User: What is the target, and where does the binder sit on it?

Target sequence: MKPMDEERGEDVITVYTDGASSGNPGPAGLGVVLLYRAHRKEISRALGVATNNVAELTAVKVALETIRNRKLPVRIHTDSTYVIGVLGGGWKAKENLDLIAEIRSLIADFASVEFVKVPAHAGVTENERADELARLGAAQSAA

Starting binder sequence: SLEEFENNPEKMKILEAVYELMAIISNIKDFNPEEDESTRKMVEELRKFAKKELTEEDVEELYELLKEDYGEDAEKLKKLLKSYIQ

Computed backbone of the complex, before any changes:
Amino acid sequence: MKPMDEERGEDVITVYTDGASSGNPGPAGLGVVLLYRAHRKEISRALGVATNNVAELTAVKVALETIRNRKLPVRIHTDSTYVIGVLGGGWKAKENLDLIAEIRSLIADFASVEFVKVPAHAGVTENERADELARLGAAQSAA
Amino acid sequence: SLEEFENNPEKMKILEAVYELMAIISNIKDFNPEEDESTRKMVEELRKFAKKELTEEDVEELYELLKEDYGEDAEKLKKLLKSYIQ
């Protein structure tokens, strides 16, 4: 019997993603804050020149690629209506088709991926940190 | 033995940390305890206890228990704990 019992209810991977671009397209980056149990993982990555929507999508892709056990539920928090629509809401994409198809295929390998809309800059600390990480990545792309 | 761990509050705390680390290692790619202050503190407490209280036999017993649930990932924790008790 494991010391962690069923009362904890905490075997969920909680993710915050954001993308940033200094132009559309322009120098771009992504940010990910991933929370699981006592652990926090942060990712900041330069994307070179990309649109904001590509940065937002790529942040989700990177977050999912970081998760080894695809049987665990994953909750992805984003302030991007675009991400929620094309990945969670069944919108027909007109742009970024190959990237969206790749991410949808990746999501299909998971037992559960839920997208949660968070208001932009509304004081959600982890969302603000993801934004900072994305802007750090975009700054690297500009250098 | 496992029963001794479960009936000793200090050893039970260490067992909980071991299981917590195994869950993280098995689920998160490229785990690095230095990325996070909470994880770093948990690993440092485990290091101190292992150096002071664990024997090689204890480490083997924990490994056999963890191997059942975590397979080859349990080897990473075994190597870590062995490095602490040397």

Expert: The target is ribonuclease H from a Deltaproteobacteria bacterium. The 86-residue minibinder lays helix 2 and the following loop against the target's N-terminal segment, its Leu34 to Lys41 stretch, and the region around its Arg68. All structures and binding effects here are computed estimates that only experiments could confirm.

User: In the first trial, does Glu6Lys/Ser26Ala/Asp69Glu undermine what the starting binder does well?

Expert: No, it builds on it in the predictions and becomes the template, the design that receives further mutations. Binder Asp69 only grazes target Lys2, whereas the longer Glu69 lies against it and forms a salt bridge. Binder Ala26 gains a backbone hydrogen bond to target Arg68, and position 6 loses a faint contact with target Met1. The salt bridge plausibly helps, but no mutation is tested separately.

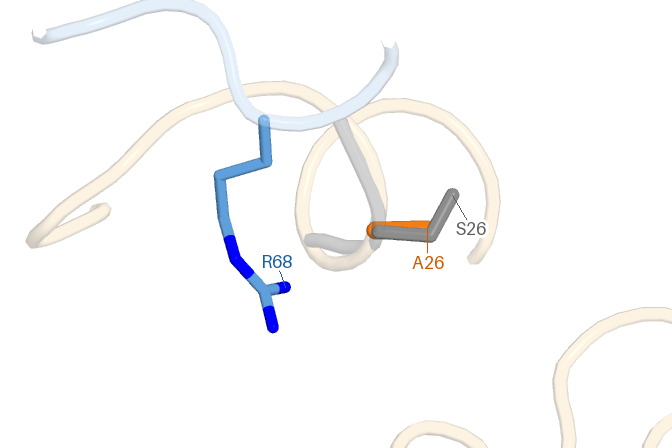
Ser26Ala beside target Arg68, with the old side chain gray, the new one orange and the target blue. Each close-up shows one of several predicted models, with close polar atoms joined by dashes; the text follows the consensus of the predictions, so the two can differ.

User: Does Glu16Lys/Ile25Ala leave binding intact?

Expert: Yes, and predicted binding improves, so both join the template. Binder Glu16 sits near the like-charged target Glu7, while Lys16 rests against target Met4. Position 25 keeps its backbone hydrogen bond to target Arg68, although binder Ala26 and Asp30 lose their backbone bonds to the target. Relief of charge repulsion may contribute, but the gain belongs to the pair.

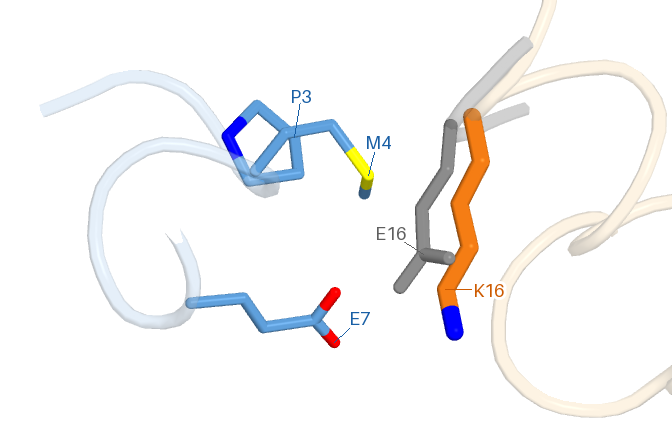
Glu16Lys with target Pro3, Met4 and Glu7.

User: Would you keep the Phe49Arg variant or drop it?

Expert: Either way; modelled binding hardly shifts, and the template stays. Neither the aromatic ring nor the charged arginine at this helix 3 position makes lasting contact with the target.

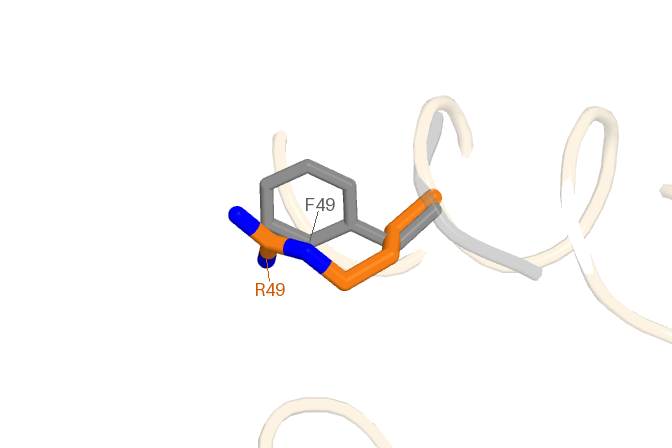
Phe49Arg, with no target residue near enough to draw.

User: Does Lys29Tyr undermine what the template does well?

Expert: Yes, predicted binding falls sharply, so it is dropped. In the binder's loop, Lys29 makes a backbone-to-backbone hydrogen bond with target Thr66 and lies against target Thr66 and Arg68. The variant cannot be placed reliably, so its contacts are unknown. A rigid ring may fit poorly where the flexible lysine lies.

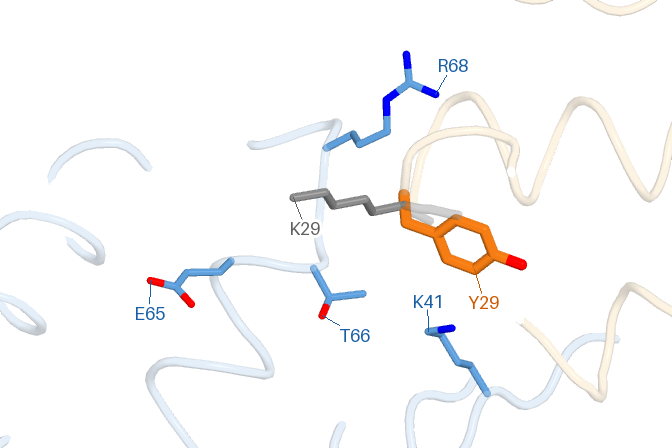
Lys29Tyr with target Lys41, Glu65, Thr66 and Arg68.

User: Does Glu37Pro leave binding intact?

Expert: Yes, and it improves computed binding, so Pro37 enters the template. Neither residue holds a target contact, but the surrounding loop changes its grip. Binder Ile28 now meets target His39, binder Asp36 hydrogen-bonds to that histidine, and the backbone of binder Lys29 bonds to target Lys41. In exchange, binder Glu35 loses its salt bridge to that lysine, and Asp36 stops packing against target His39 and Arg40. Proline restricts the backbone and may favor this arrangement.

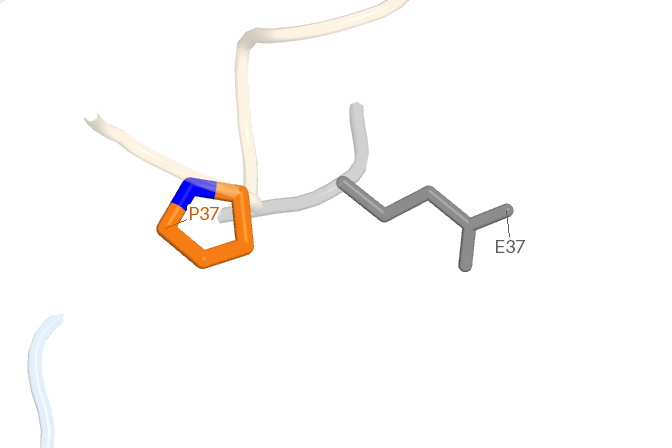
Glu37Pro, with the old binder laid onto the new pose and no target residue near enough to draw.

User: Would you keep or drop Met12Ala?

Expert: Drop it; predicted binding suffers. Met12, on binder helix 2, leans on target Pro3, and alanine appears too short to preserve this hydrophobic contact. Other contacts shift too: binder Asn27 gains packing with target Asn69, but binder Ile28 leaves target His39 and binder Lys29 loses its bond to target Lys41.

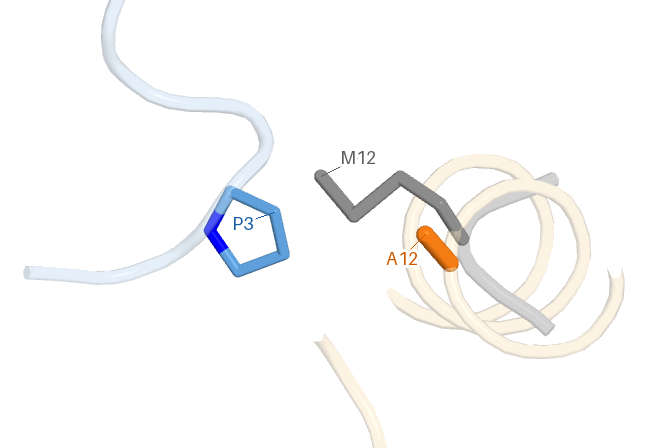
Met12Ala beside target Pro3.

User: Does Ile24Leu undermine the template?

Expert: Yes, severely in the predictions, so isoleucine stays. Ile24, on binder helix 2, packs against target His39, while the leucine variant has no dependable placement. The two side chains are equal in size and both hydrophobic, but they branch at different carbons, which suggests that shape matters here.

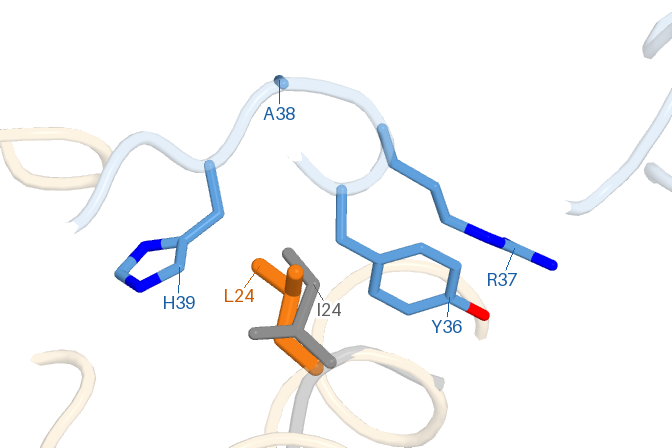
Ile24Leu with target Tyr36, Arg37, Ala38 and His39.

User: Does Phe49Arg/Tyr84Phe leave binding intact?

Expert: Yes, expected binding is essentially untouched, and the template is unchanged. These positions, on binder helices 3 and 5, have no persistent target contact before or after mutation.

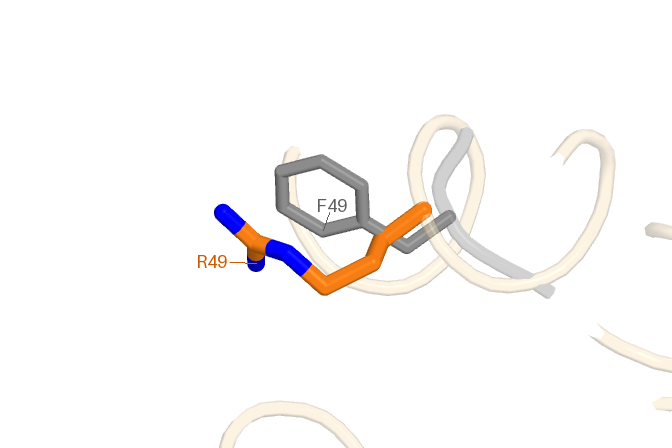
Phe49Arg, with no target residue close enough to show.

User: Would you keep the Tyr19Phe variant or drop it?

Expert: Drop it; modelled binding suffers greatly. Tyr19, on binder helix 2, lies across target Lys2, Pro3 and Met4. Phenylalanine lacks only the hydroxyl, yet holds none of these contacts, and binder Leu15 also loses target Pro3. New interactions with target Asn69 and Lys41 do not make up for it. The hydroxyl may help position the ring, though no hydrogen bond to the target is seen that would explain this.

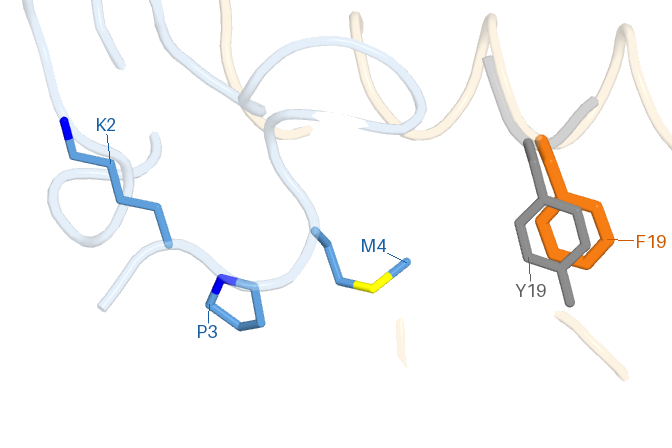
Tyr19Phe with target Lys2, Pro3 and Met4.

User: Does Met12Ala/Lys76Ala/Tyr84Phe undermine the template's hold on the target?

Expert: Yes, the predicted hold weakens, and the set is discarded. Binder positions 12 and 15 both lose target Pro3, while positions 76 and 84, on helix 5, have no stable target contact in either form. The result resembles Met12Ala alone, making that mutation the likely cause.

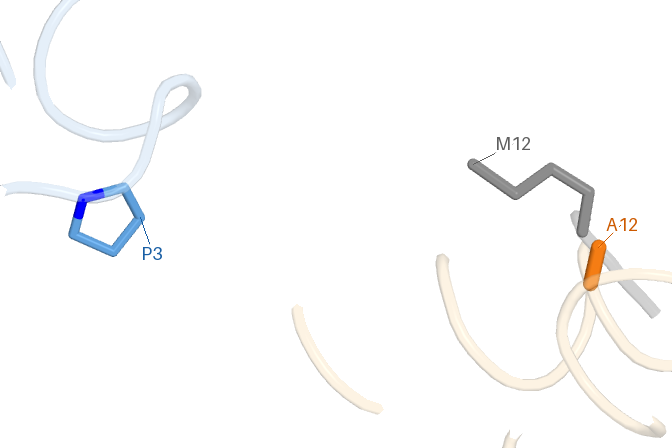
Met12Ala next to target Pro3.

User: Does Ile24Phe/Asp30Gln/Met42Arg leave binding intact?

Expert: No, it greatly impairs predicted binding, and none of the mutations is kept. In the template, Ile24 packs against target His39, loop residue Asp30 brushes target Lys41, and Met42 on helix 3 just reaches target Ala38. The variant yields no trustworthy pose. Given the leucine result, a bulky ring at position 24 is a reasonable suspect, but this trial cannot separate the three.

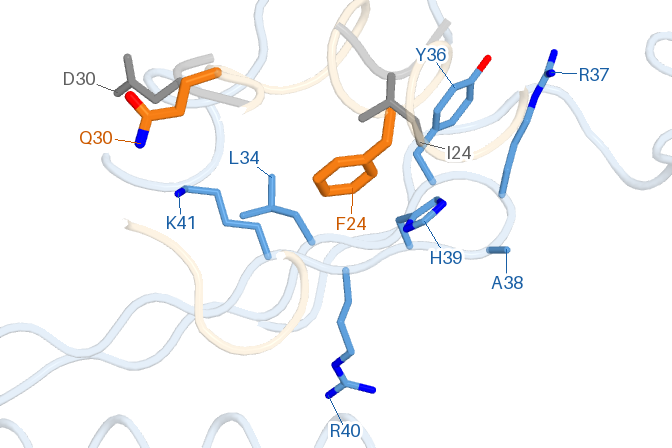
Ile24Phe/Asp30Gln with target Leu34 and Tyr36 through Lys41.

User: Would you keep or drop Met12Ala/Lys76Ala?

Expert: Drop it; computed binding declines. Binder Ala12 again fails to reach target Pro3, and the binder's loop trades contacts around target His39 and Lys41. Binder Lys76 has no steady target contact to lose, so the missing methionine is the simpler explanation.

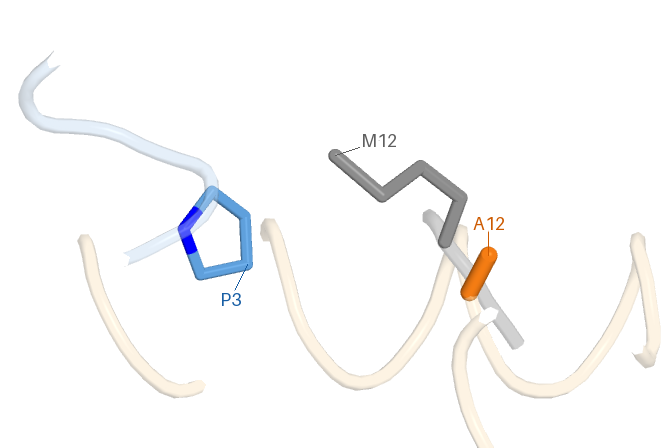
Met12Ala with target Pro3.

User: Does Asn27Asp undermine what the template does well?

Expert: Yes, by a large predicted margin, so asparagine stays. At the end of binder helix 2, Asn27 hydrogen-bonds to target Tyr36, packs against that ring and target Leu72, and pairs its backbone with that of target Arg68. With aspartate, the binder adopts a different pose, where Asp27 meets target Asn53, Tyr82, Lys94, Glu95 and Asn96. Replacing the amide with a carboxylate removes a hydrogen-bond donor and adds a charge, which the original site may accommodate poorly.

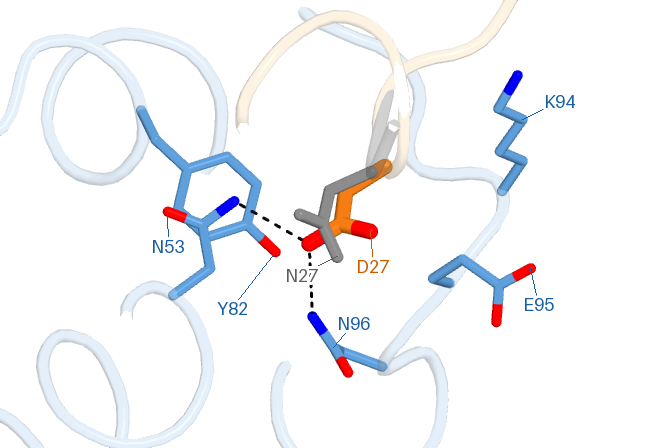
Asn27Asp, with the old binder laid onto the new pose, beside target Asn53, Tyr82, Lys94, Glu95 and Asn96.

User: Does Phe49Arg/Lys76Ala leave binding intact?

Expert: Yes, it is predicted to stay about the same, so the template stands. Neither binder position engages the target steadily with its old or new side chain, which fits the neutral result.

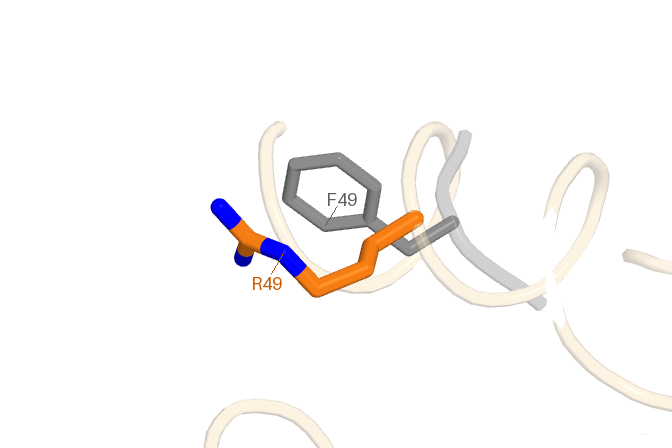
Phe49Arg, with no target residue within drawing range.

User: Would you keep the Glu69Leu variant or drop it?

Expert: Drop it; expected binding suffers. On binder helix 4, leucine touches target Lys2 but cannot reproduce the glutamate's salt bridge, and binder Tyr70 loses its hydrogen bond to the same lysine. This suggests that charge pairing serves better here than nonpolar contact alone.

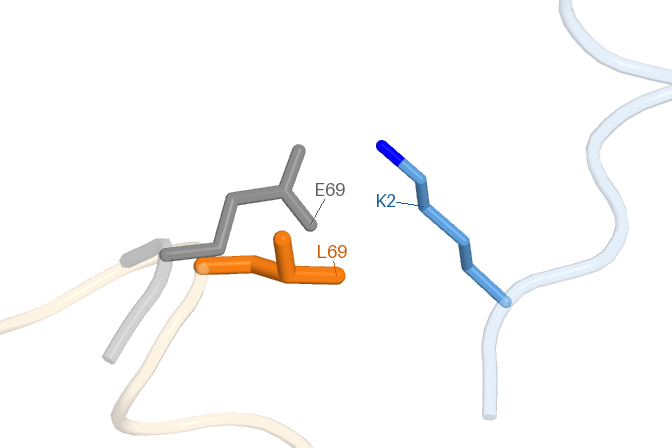
Glu69Leu beside target Lys2.

User: Does Met12Ala/Tyr84Phe undermine the template?

Expert: Yes, heavily in the predictions, and it is set aside. Binder position 12 loses target Pro3, and the loop loses hydrogen bonds to target His39 and Lys41, while position 84 stays uninvolved. The contacts do not explain why this pair fares worse than the other Met12Ala variants.

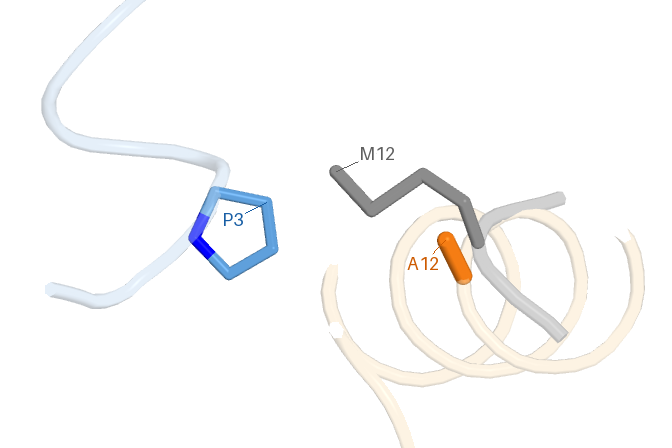
Met12Ala alongside target Pro3.

User: Which design comes out best overall?

Expert: The template carrying Glu6Lys/Glu16Lys/Ile25Ala/Ser26Ala/Glu37Pro/Asp69Glu. It is predicted to bind far better than the start, with a confidently modelled interface.

Final sequence: SLEEFKNNPEKMKILKAVYELMAIAANIKDFNPEEDPSTRKMVEELRKFAKKELTEEDVEELYELLKEEYGEDAEKLKKLLKSYIQ

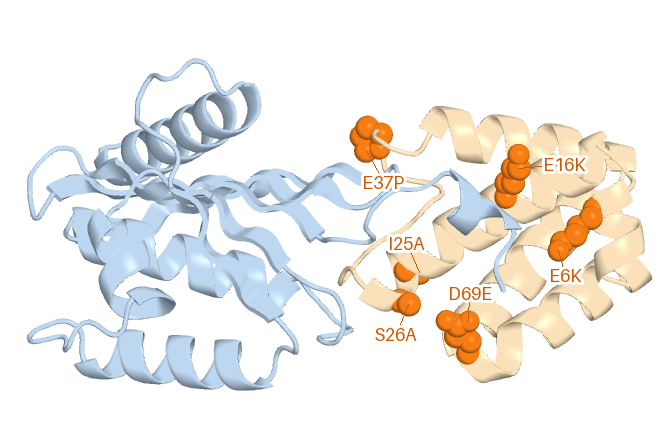
The final complex, with the target pale blue, the binder pale orange and the mutated side chains as orange spheres.

User: What does this target want from a binder?

Expert: The predictions favor a closely fitted helix 2. Against the target's Lys2 to Met4 segment, that means hydrophobic Met12 and Leu15, and Tyr19 with its hydroxyl. Binder Lys16, introduced as part of a pair, avoids a like charge near target Glu7. Further along, they favor beta-branched Ile24 against target His39 and the neutral amide of Asn27 against target Tyr36. In the binder's loop, they prefer flexible Lys29 and rigid Pro37.

Acidic binder residues meet the target's basic ones: Glu69 pairs with target Lys2, Glu20 with target Arg8 and Arg37, and Asp73 with target Arg68, though of these only position 69 is tested. Binder positions 49, 76 and 84 tolerate the mutations tried while Met12 is present, without benefit.

The predictions argue against shortening Met12, removing the charge of Glu69, or putting tyrosine at position 29. They also warn against assuming that similar residues are interchangeable at this interface, since Tyr19Phe, Ile24Leu and Asn27Asp each carry a large predicted cost.